Client: How does a binder grip a surface crowded with arginines? Their tips are positively charged, but their stems are greasy, and they share the site with a few hydrophobic residues.

Consultant: Acids can pair with the tips, and rings or aliphatic chains can rest against the stems. The problem is which belongs where. Every structure and binding effect discussed here is computed, not measured.

Client: The target is Cse2/CasB, a type I-E CRISPR-associated protein from Streptomycetaceae: MPMTTAEVDTPAGHDSSALAEPRVDRLAPYDEFVMKVREACGEPGTQQALRRGLGKPLDEMPARTHAALLRRGLVPDSARPTEKRAYYAVAALIAARPRTMRKADDHAMEPEDAGAASGQDEGVADPSGADPAHTAGSETERPTDQRPSWGTSLGTSLAQAVTRDRPDGTRAGGIESRLHLLVRQETDGMYRMLPAIARHLGSSGVPIDYGRLLHDIAFWRYQRGETAMRWLEDFYRTIRRATRDD

The starting design, our first baseline, is this helical minibinder of 92 residues: MDKKVKKALKKALKDFRKFFKKFLKEYKKRREDGDDEEELEELYDEFSKKVTSNFKSTVKDDEVLEIVNEVFWDLEETAEEIFEELLDEFDD

Predicted starting complex, target first:
């Protein structure tokens, strides 16, 4: 059980820790995996090895891809095959990050890893519930019973891509249909669709919450219905918020 | 509607094939010239953006788009798979 060591970097002298609520404990092991994969991708040979796993089932996975993950002990020994496939797929997606986002980051170096350490997610301050510094919160303690964040689901990300293409809030066209098809896929079909979806998100400048994605697909075989409902709810809720001026 | 869909589908397939053949030709040339994997990935990304932009500019009717868009995604997935095979050969 990963015990969080929250003292690390997050509050280090930062004045505006108006950071988002903490992520749910259930995401912690997946977020740790993502962070370690991003760190490993700092080595070009490792990044290439992980990239070569993109779109491949475990029995077609290159030996160098296996080595890149297993040598670092990143895939839990107790993971079942369906769970292992999710780790490999997400590692490959991270390594294959959309090129437009990678080029934009070349100037800024590696802020991506800081985000994976939860700092980025915290940059999105909750509007009204997490405001200790702005209020006389020291005087009047606002109830801060924040519910933990589940991050950003793929459904939310896809809706964000839609709103960038159609700001007036018209129908979500092909992305909506693609999401409906995705959530009805068996495991193999779902993994086959992810690379093109990820490329589309990258081209639209929409980031992927890889820790949440890993959580959502690791047990796809058993939880597809629940995951589908949540992705669809997130998708439509996000669309409605983007067009709520109606 | 069937007529508009057939026309848009035929156009999308033809354009996609044209852009993809051009990408394959450039890929082979750059690989022989010694381009590294990241440069070849940038070439693929450029192809992907061009064909997507062309598709969006060609299909403007939302009902036609919903139908033809699924074929376009299938073409993109196929192109991704072919590119993965090309990269596998790059290591060999």
């Amino acid at each position: 059980m990963p015990m969080t060591t929250a003292e690390v970097d997050t509050p280090a002298g930062h004045d505006s820790s108006a950071l988002a609520e903490p992520r749910v404990d259930r995401l912690a092991p997946y977020d740790e995996f993502v962070m370690k994969v991003r760190e490993a991708c700092g080595e070009p040979g490792t990044q290439q090895a992980l990239r070569r796993g993109l779109g491949k089932p475990l029995d077609e996975m290159p030996a160098r891809t296996h080595a890149a993950l297993l040598r670092r002990g990143l895939v839990p020994d107790s993971a079942r095959p369906t769970e292992k496939r999710a780790y490999y797929a997400v590692a490959a997606l991270i390594a294959a990050r959309p090129r437009t986002m990678r080029k934009a980051d070349d100037h800024a170096m590696e802020p991506e890893d800081a985000g994976a350490a939860s700092g980025q997610d915290e940059g999105v301050a909750d509007p009204s519930g997490a405001d200790p510094a702005h209020t006389a919160g020291s005087e009047t303690e606002r109830p801060t019973d924040q519910r933990p964040s589940w991050g950003t689901s793929l459904g939310t990300s896809l809706a964000q891509a839609v709103t960038r293409d159609r700001p007036d809030g018209t129908r979500a066209g092909g992305i909506e249909s693609r999401l409906h098809l995705l959530v009805r896929q068996e495991t193999d079909g779902m993994y086959r669709m992810l690379p093109a979806i990820a490329r589309h998100l990258g081209s639209s400048g929409v980031p992927i919450d890889y820790g949440r994605l890993l959580h959502d697909i690791a047990f796809w075989r058993y939880q597809r219905g629940e995951t589908a409902m949540r992705w669809l709810e997130d998708f439509y809720r996000t669309i409605r918020r983007a067009t709520r001026d109606d | 509607m069937d007529k508009k869909v057939k026309k848009a589908l035929k156009k999308a397939l033809k354009d996609f094939r044209k852009f993809f053949k051009k990408f394959l030709k450039e890929y082979k040339k750059r690989r022989e010239d010694g381009d590294d994997e990241e440069e070849l990935e940038e070439l693929y990304d450029e192809f992907s953006k061009k064909v997507t932009s062309n598709f969006k500019s060609t299909v403007k009717d939302d009902e036609v788009l919903e139908i033809v868009n699924e074929v376009f995604w299938d073409l993109e997935e196929t192109a991704e798979e072919i590119f993965e095979e090309l990269l596998d050969e790059f290591d060999d």

Each variant edits the baseline, meaning the best binder so far. What does E66S, in helix 3, do?

Consultant: It ranks about level with the baseline. The binder's E66 only grazes target R171, and serine finds no lasting partner, so there seems to be little at stake. E66 stays.

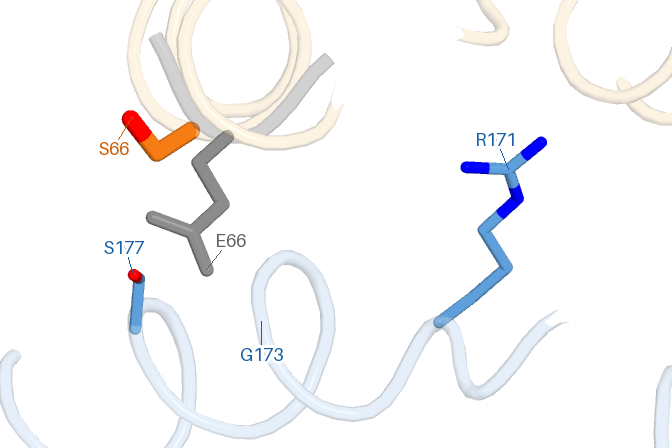
E66S near target R171 and S177, with the old side chain gray, the new one orange and target residues blue. Each close-up shows one of several predicted models, with close polar atoms joined by dashes; a bond that most other predictions lack is treated as absent in the text.

Client: And E80D, farther along that helix?

Consultant: There is no real predicted change. The binder's E80 lies against target R199 and forms a salt bridge with it. Aspartate, one methylene shorter, keeps the bridge but gives up the packing, while a few contacts shift elsewhere. The edit is not kept.

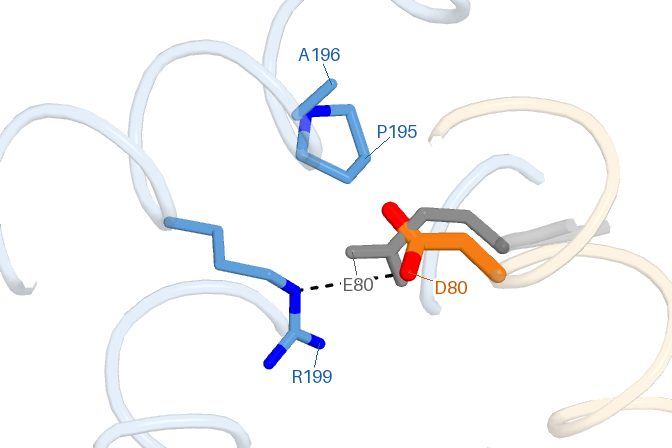
E80D beside target P195, A196 and R199.

Client: What about W73Y, one aromatic for another?

Consultant: That is a large predicted loss. The binder's W73 nestles among target R178, A196, I197 and H200, and with tyrosine the model cannot place the binder reliably. I infer that the smaller ring covers this partly hydrophobic patch less well than indole. W73 stays.

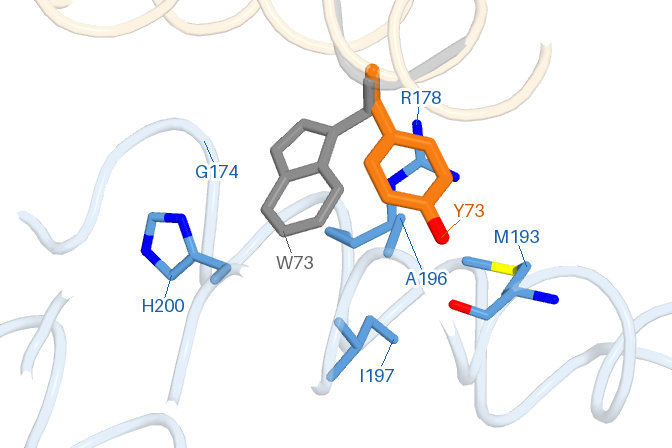
W73Y laid onto the earlier design's pose, near target R178, A196, I197 and H200.

Client: How does Y44W/E66Q fare, with edits in helices 2 and 3?

Consultant: It ranks far lower, with no trustworthy binding arrangement. In the baseline, binder Y44 leans on target R199, while E66 only brushes target R171. Since serine is tolerated at 66, I suspect the bulkier ring at 44, but the pair cannot settle that. Both edits are dropped.

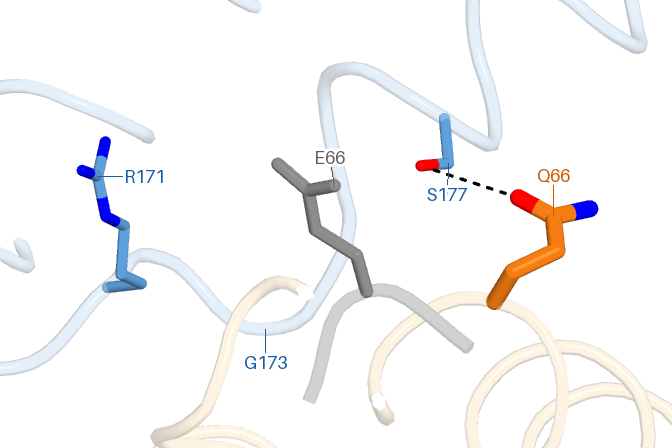
The E66Q edit near target R171 and S177.

Client: And Y44L alone?

Consultant: The binder is much less likely to bind, by the model, and again has no dependable placement. Leucine is hydrophobic but lacks the flat face that tyrosine offers target R199. With the tryptophan variant also falling, the site may need tyrosine's particular shape or its hydroxyl. Y44 remains.

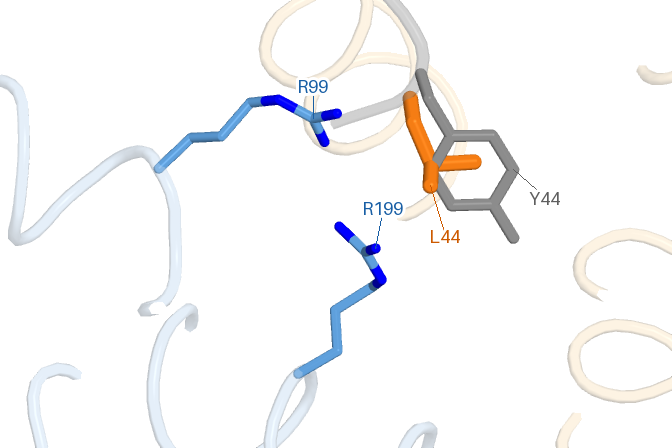
Y44L laid onto the earlier design's pose, with target R99 and R199.

Client: What happens with E77Q/E80Q, both in helix 3?

Consultant: They bring a large predicted gain. Binder E77 pairs with target R178 and touches M193, whereas Q77 rests on target A196. Binder Q80 gives up the salt bridge to target R199 but still lies against it and adds packing on P195. Elsewhere, binder E81 settles against target R192, and W73 loses touch with A196.

Client: Why would removing acids help among arginines?

Consultant: Target M193, P195 and A196 form a nonpolar stretch. Covering it probably strips water from the binder's side chains, which costs a neutral amide less than a carboxylate. Neither edit can take sole credit, and the pair becomes the baseline.

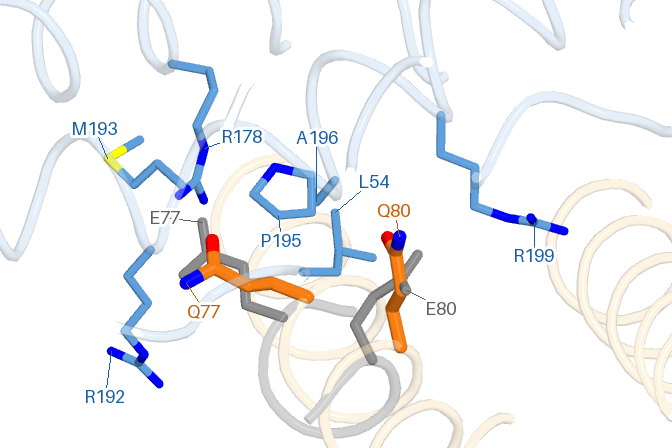
E77Q/E80Q beside target R178, M193, P195, A196 and R199.

Client: On that baseline, how does W73Q do?

Consultant: It ranks far lower. Binder W73 here contacts target R178, I197 and H200, and with glutamine no convincing complex emerges. Together with the tyrosine result, this suggests that the position needs a broad ring surface. W73 is retained.

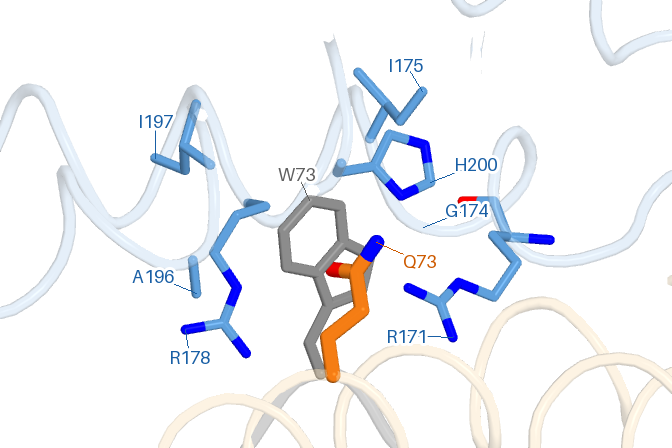
W73Q laid onto the earlier design's pose, near target R178, I197 and H200.

Client: What about F72K/D91Y, in the middle and at the end of helix 3?

Consultant: The ranking hardly moves. Binder F72 has no regular target partner, and lysine there puts a positive charge near target R171. Binder D91 bridges to target R52 and R64, while tyrosine lies on Q48 instead. Salt bridges also change in helix 2, so effects may be cancelling. Neither edit is kept.

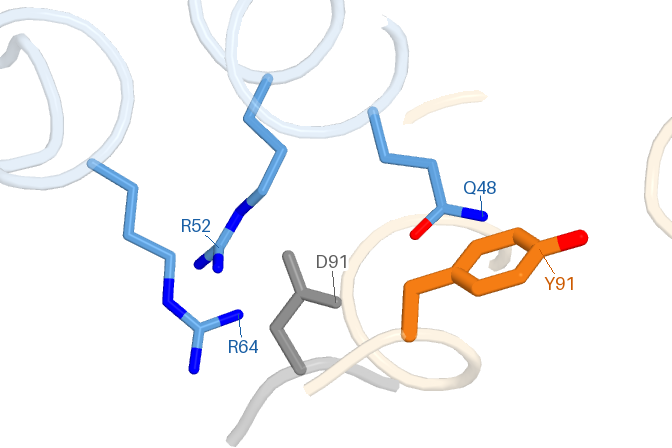
The D91Y edit with target Q48, R52 and R64.

Client: And E38D, in helix 2?

Consultant: That is a predicted gain. Binder E38 forms salt bridges with target R99 and R102, while D38 keeps the R102 bridge and packs against R99. Target R199 also picks up a salt bridge from binder E41 and a hydrogen bond from Q80. The shorter acid may let the helices seat better, though its own contacts don't explain the gain. D38 joins the baseline.

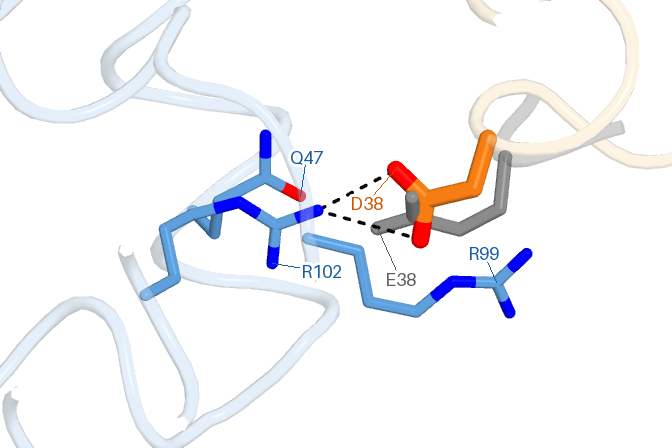
E38D beside target R99 and R102.

Client: How does D38E/E70L compare?

Consultant: It ranks lower. Binder position 38 keeps the same partners, target R99 and R102, but Q80 loses its hydrogen bond to target R199. Binder E70 has a salt bridge and a backbone hydrogen bond with target R178, and leucine loses both, keeping only the packing on S177. Because D38E undoes the previous gain, I cannot pin the loss on leucine. The baseline stands.

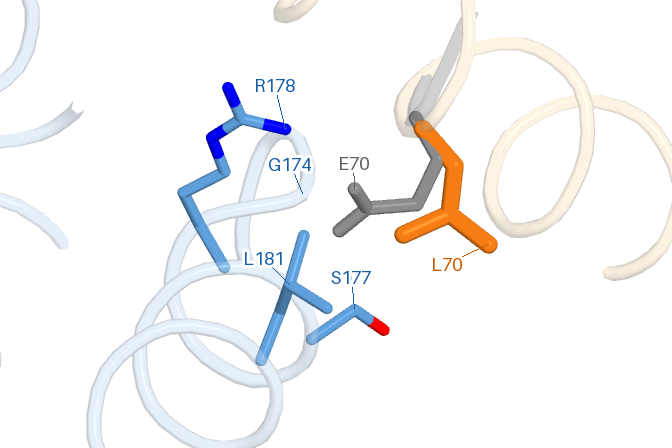
The E70L edit near target S177, R178 and L181.

Client: What does E39D do, in helix 2?

Consultant: The binder is about as likely to bind as before, by the model. Its E39 scarcely reaches target R99, while aspartate forms a salt bridge there. An added ion pair may be worth little where water competes for both charges. E39 stays.

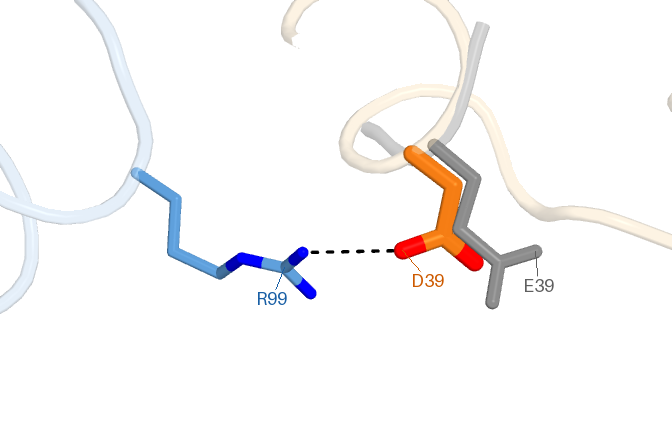
E39D beside target R99.

Client: And D91N, near the binder's C-terminus?

Consultant: It comes out roughly even. Binder D91 lies against target R52 and pairs with its charge, whereas asparagine only skims R52 and R64. As the tyrosine variant is also neutral, this terminal acid looks dispensable, but the edit offers no advantage and is left out.

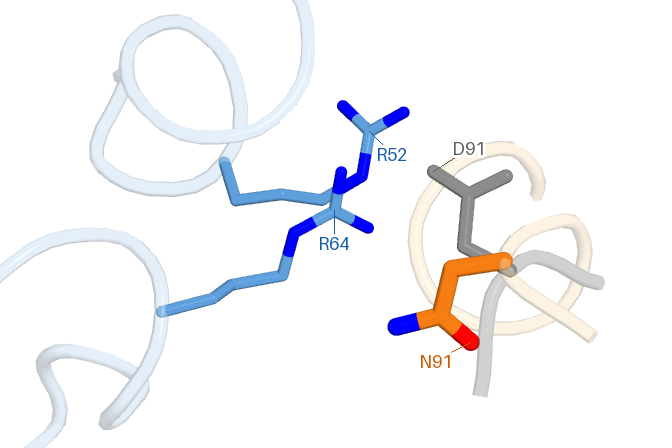
D91N with target R52 and R64.

Client: What about E70I/Q77E, both in helix 3?

Consultant: The result is a predicted loss. Binder I70 still touches target S177 and keeps a backbone hydrogen bond to R178, but cannot form the salt bridge. Binder Q77 rests on target R192 and A196, while E77 sits on M193 and A196 with no ion pair to offset its charge. Either change could hurt, and both are discarded.

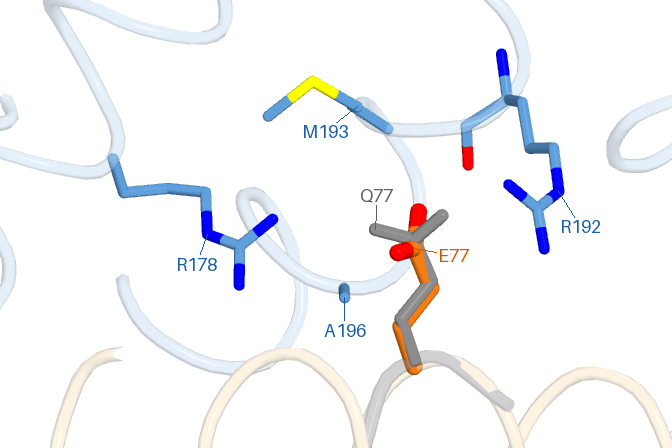
The Q77E edit among target R178, R192, M193 and A196.

Client: How does D74G/E84K turn out, in the same helix?

Consultant: It ranks far lower, and the model finds no reliable fit. In the baseline, binder D74 pairs with target R178, and binder E84 pairs with target R51 while touching L54. Glycine removes an acid and tends to loosen a helix, and lysine would face a like charge. Their shares of the loss are unknown, and neither is kept.

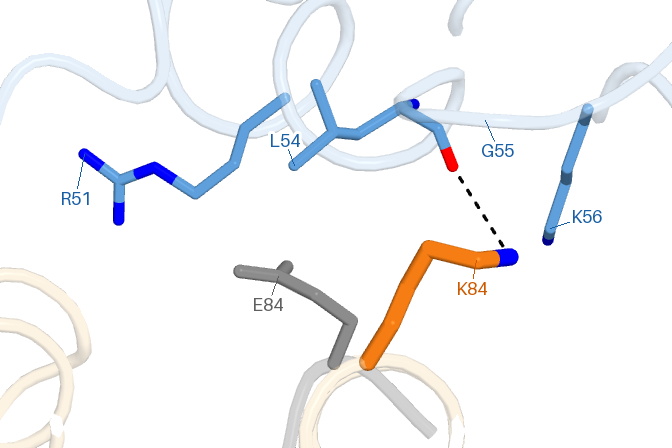
The E84K edit near target R51 and L54.

Client: And K56N, in the binder's helix 2?

Consultant: It makes the binder more likely to bind, by the model. Lysine is only in glancing contact with target R171, while asparagine packs on target G169 and has a backbone hydrogen bond with R171. Binder K49, T52 and S53 also engage target D168, although some contacts elsewhere lapse, including binder N69 on target G174. A short, neutral side chain plausibly lets this target loop approach more closely. N56 enters the baseline.

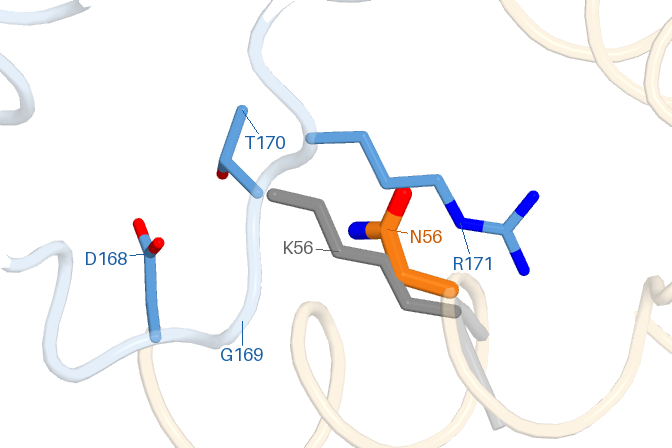
K56N with the old binder laid onto the new pose, beside target D168, G169, T170 and R171.

Client: What comes of E41K, earlier in that helix?

Consultant: A large predicted loss follows. Binder E41 bridges target R51 and R199, and with lysine the binder has no well-defined position. Putting a positive charge between these arginines probably turns attraction into repulsion. E41 stays.

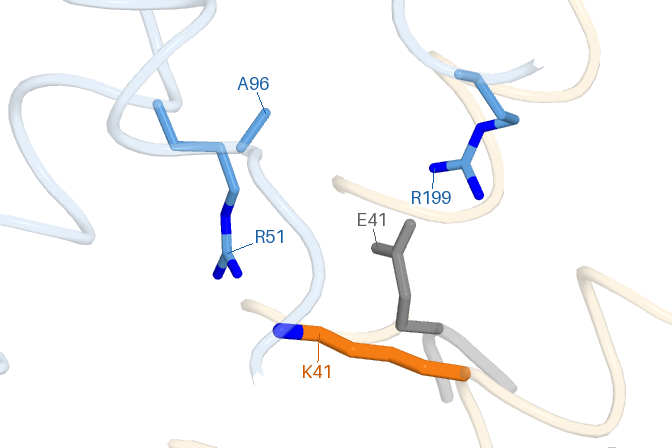
E41K near target R51, A96 and R199.

Client: And E39D/E76A, in helices 2 and 3?

Consultant: That variant ranks lower. Binder D39 again gains a salt bridge to target R99. Binder E76 pairs with target R178 and both packs against and hydrogen-bonds to H200, and alanine keeps none of this. E39D is neutral on the preceding baseline, so E76A is the likelier cause. Neither is adopted.

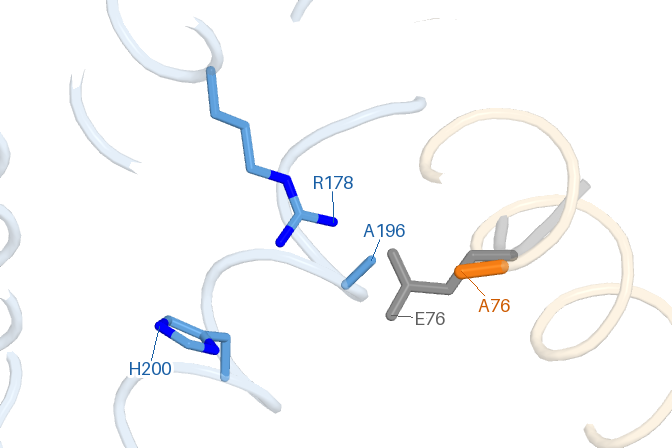
The E76A edit near target R178, A196 and H200.

Client: Which design is best overall?

Consultant: The one carrying E38D/K56N/E77Q/E80Q. It ranks far higher than the start, and its interface is predicted with confidence. Its sequence is: MDKKVKKALKKALKDFRKFFKKFLKEYKKRREDGDDEDELEELYDEFSKKVTSNFNSTVKDDEVLEIVNEVFWDLEQTAQEIFEELLDEFDD

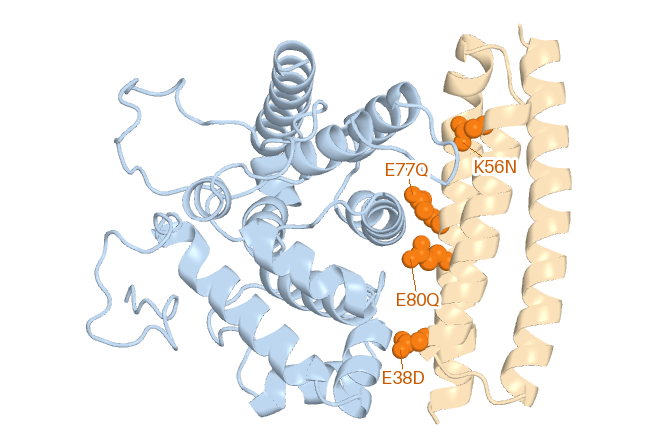
The whole final complex, with the target pale blue, the binder pale orange and side chains that differ from the start as orange spheres.

Client: So what does this target want from a binder?

Consultant: The predictions favor aromatic anchors with selectively placed acids. Keep binder W73, which in the final complex lies on target S177, R178 and L181, and Y44 against target R199. Keep E41 between target R51 and R199. With less certainty, since they are edited only in pairs, keep binder E76 at target R178 and H200, E84 at R51, E70 now at R184, and D74 now at R192.

Neutral amides are favored at binder 77 and 80, taken together, over target M193 and P195, and at 56 beside the target loop from D168 to R171. Aspartate is preferred at binder 38, though it has no clear contact in the final complex, while 39, 66 and 91 tolerate the substitutions tried. Avoid shrinking the aromatic anchors, putting lysine in place of acids that face arginines, and assuming that every added salt bridge improves predicted binding.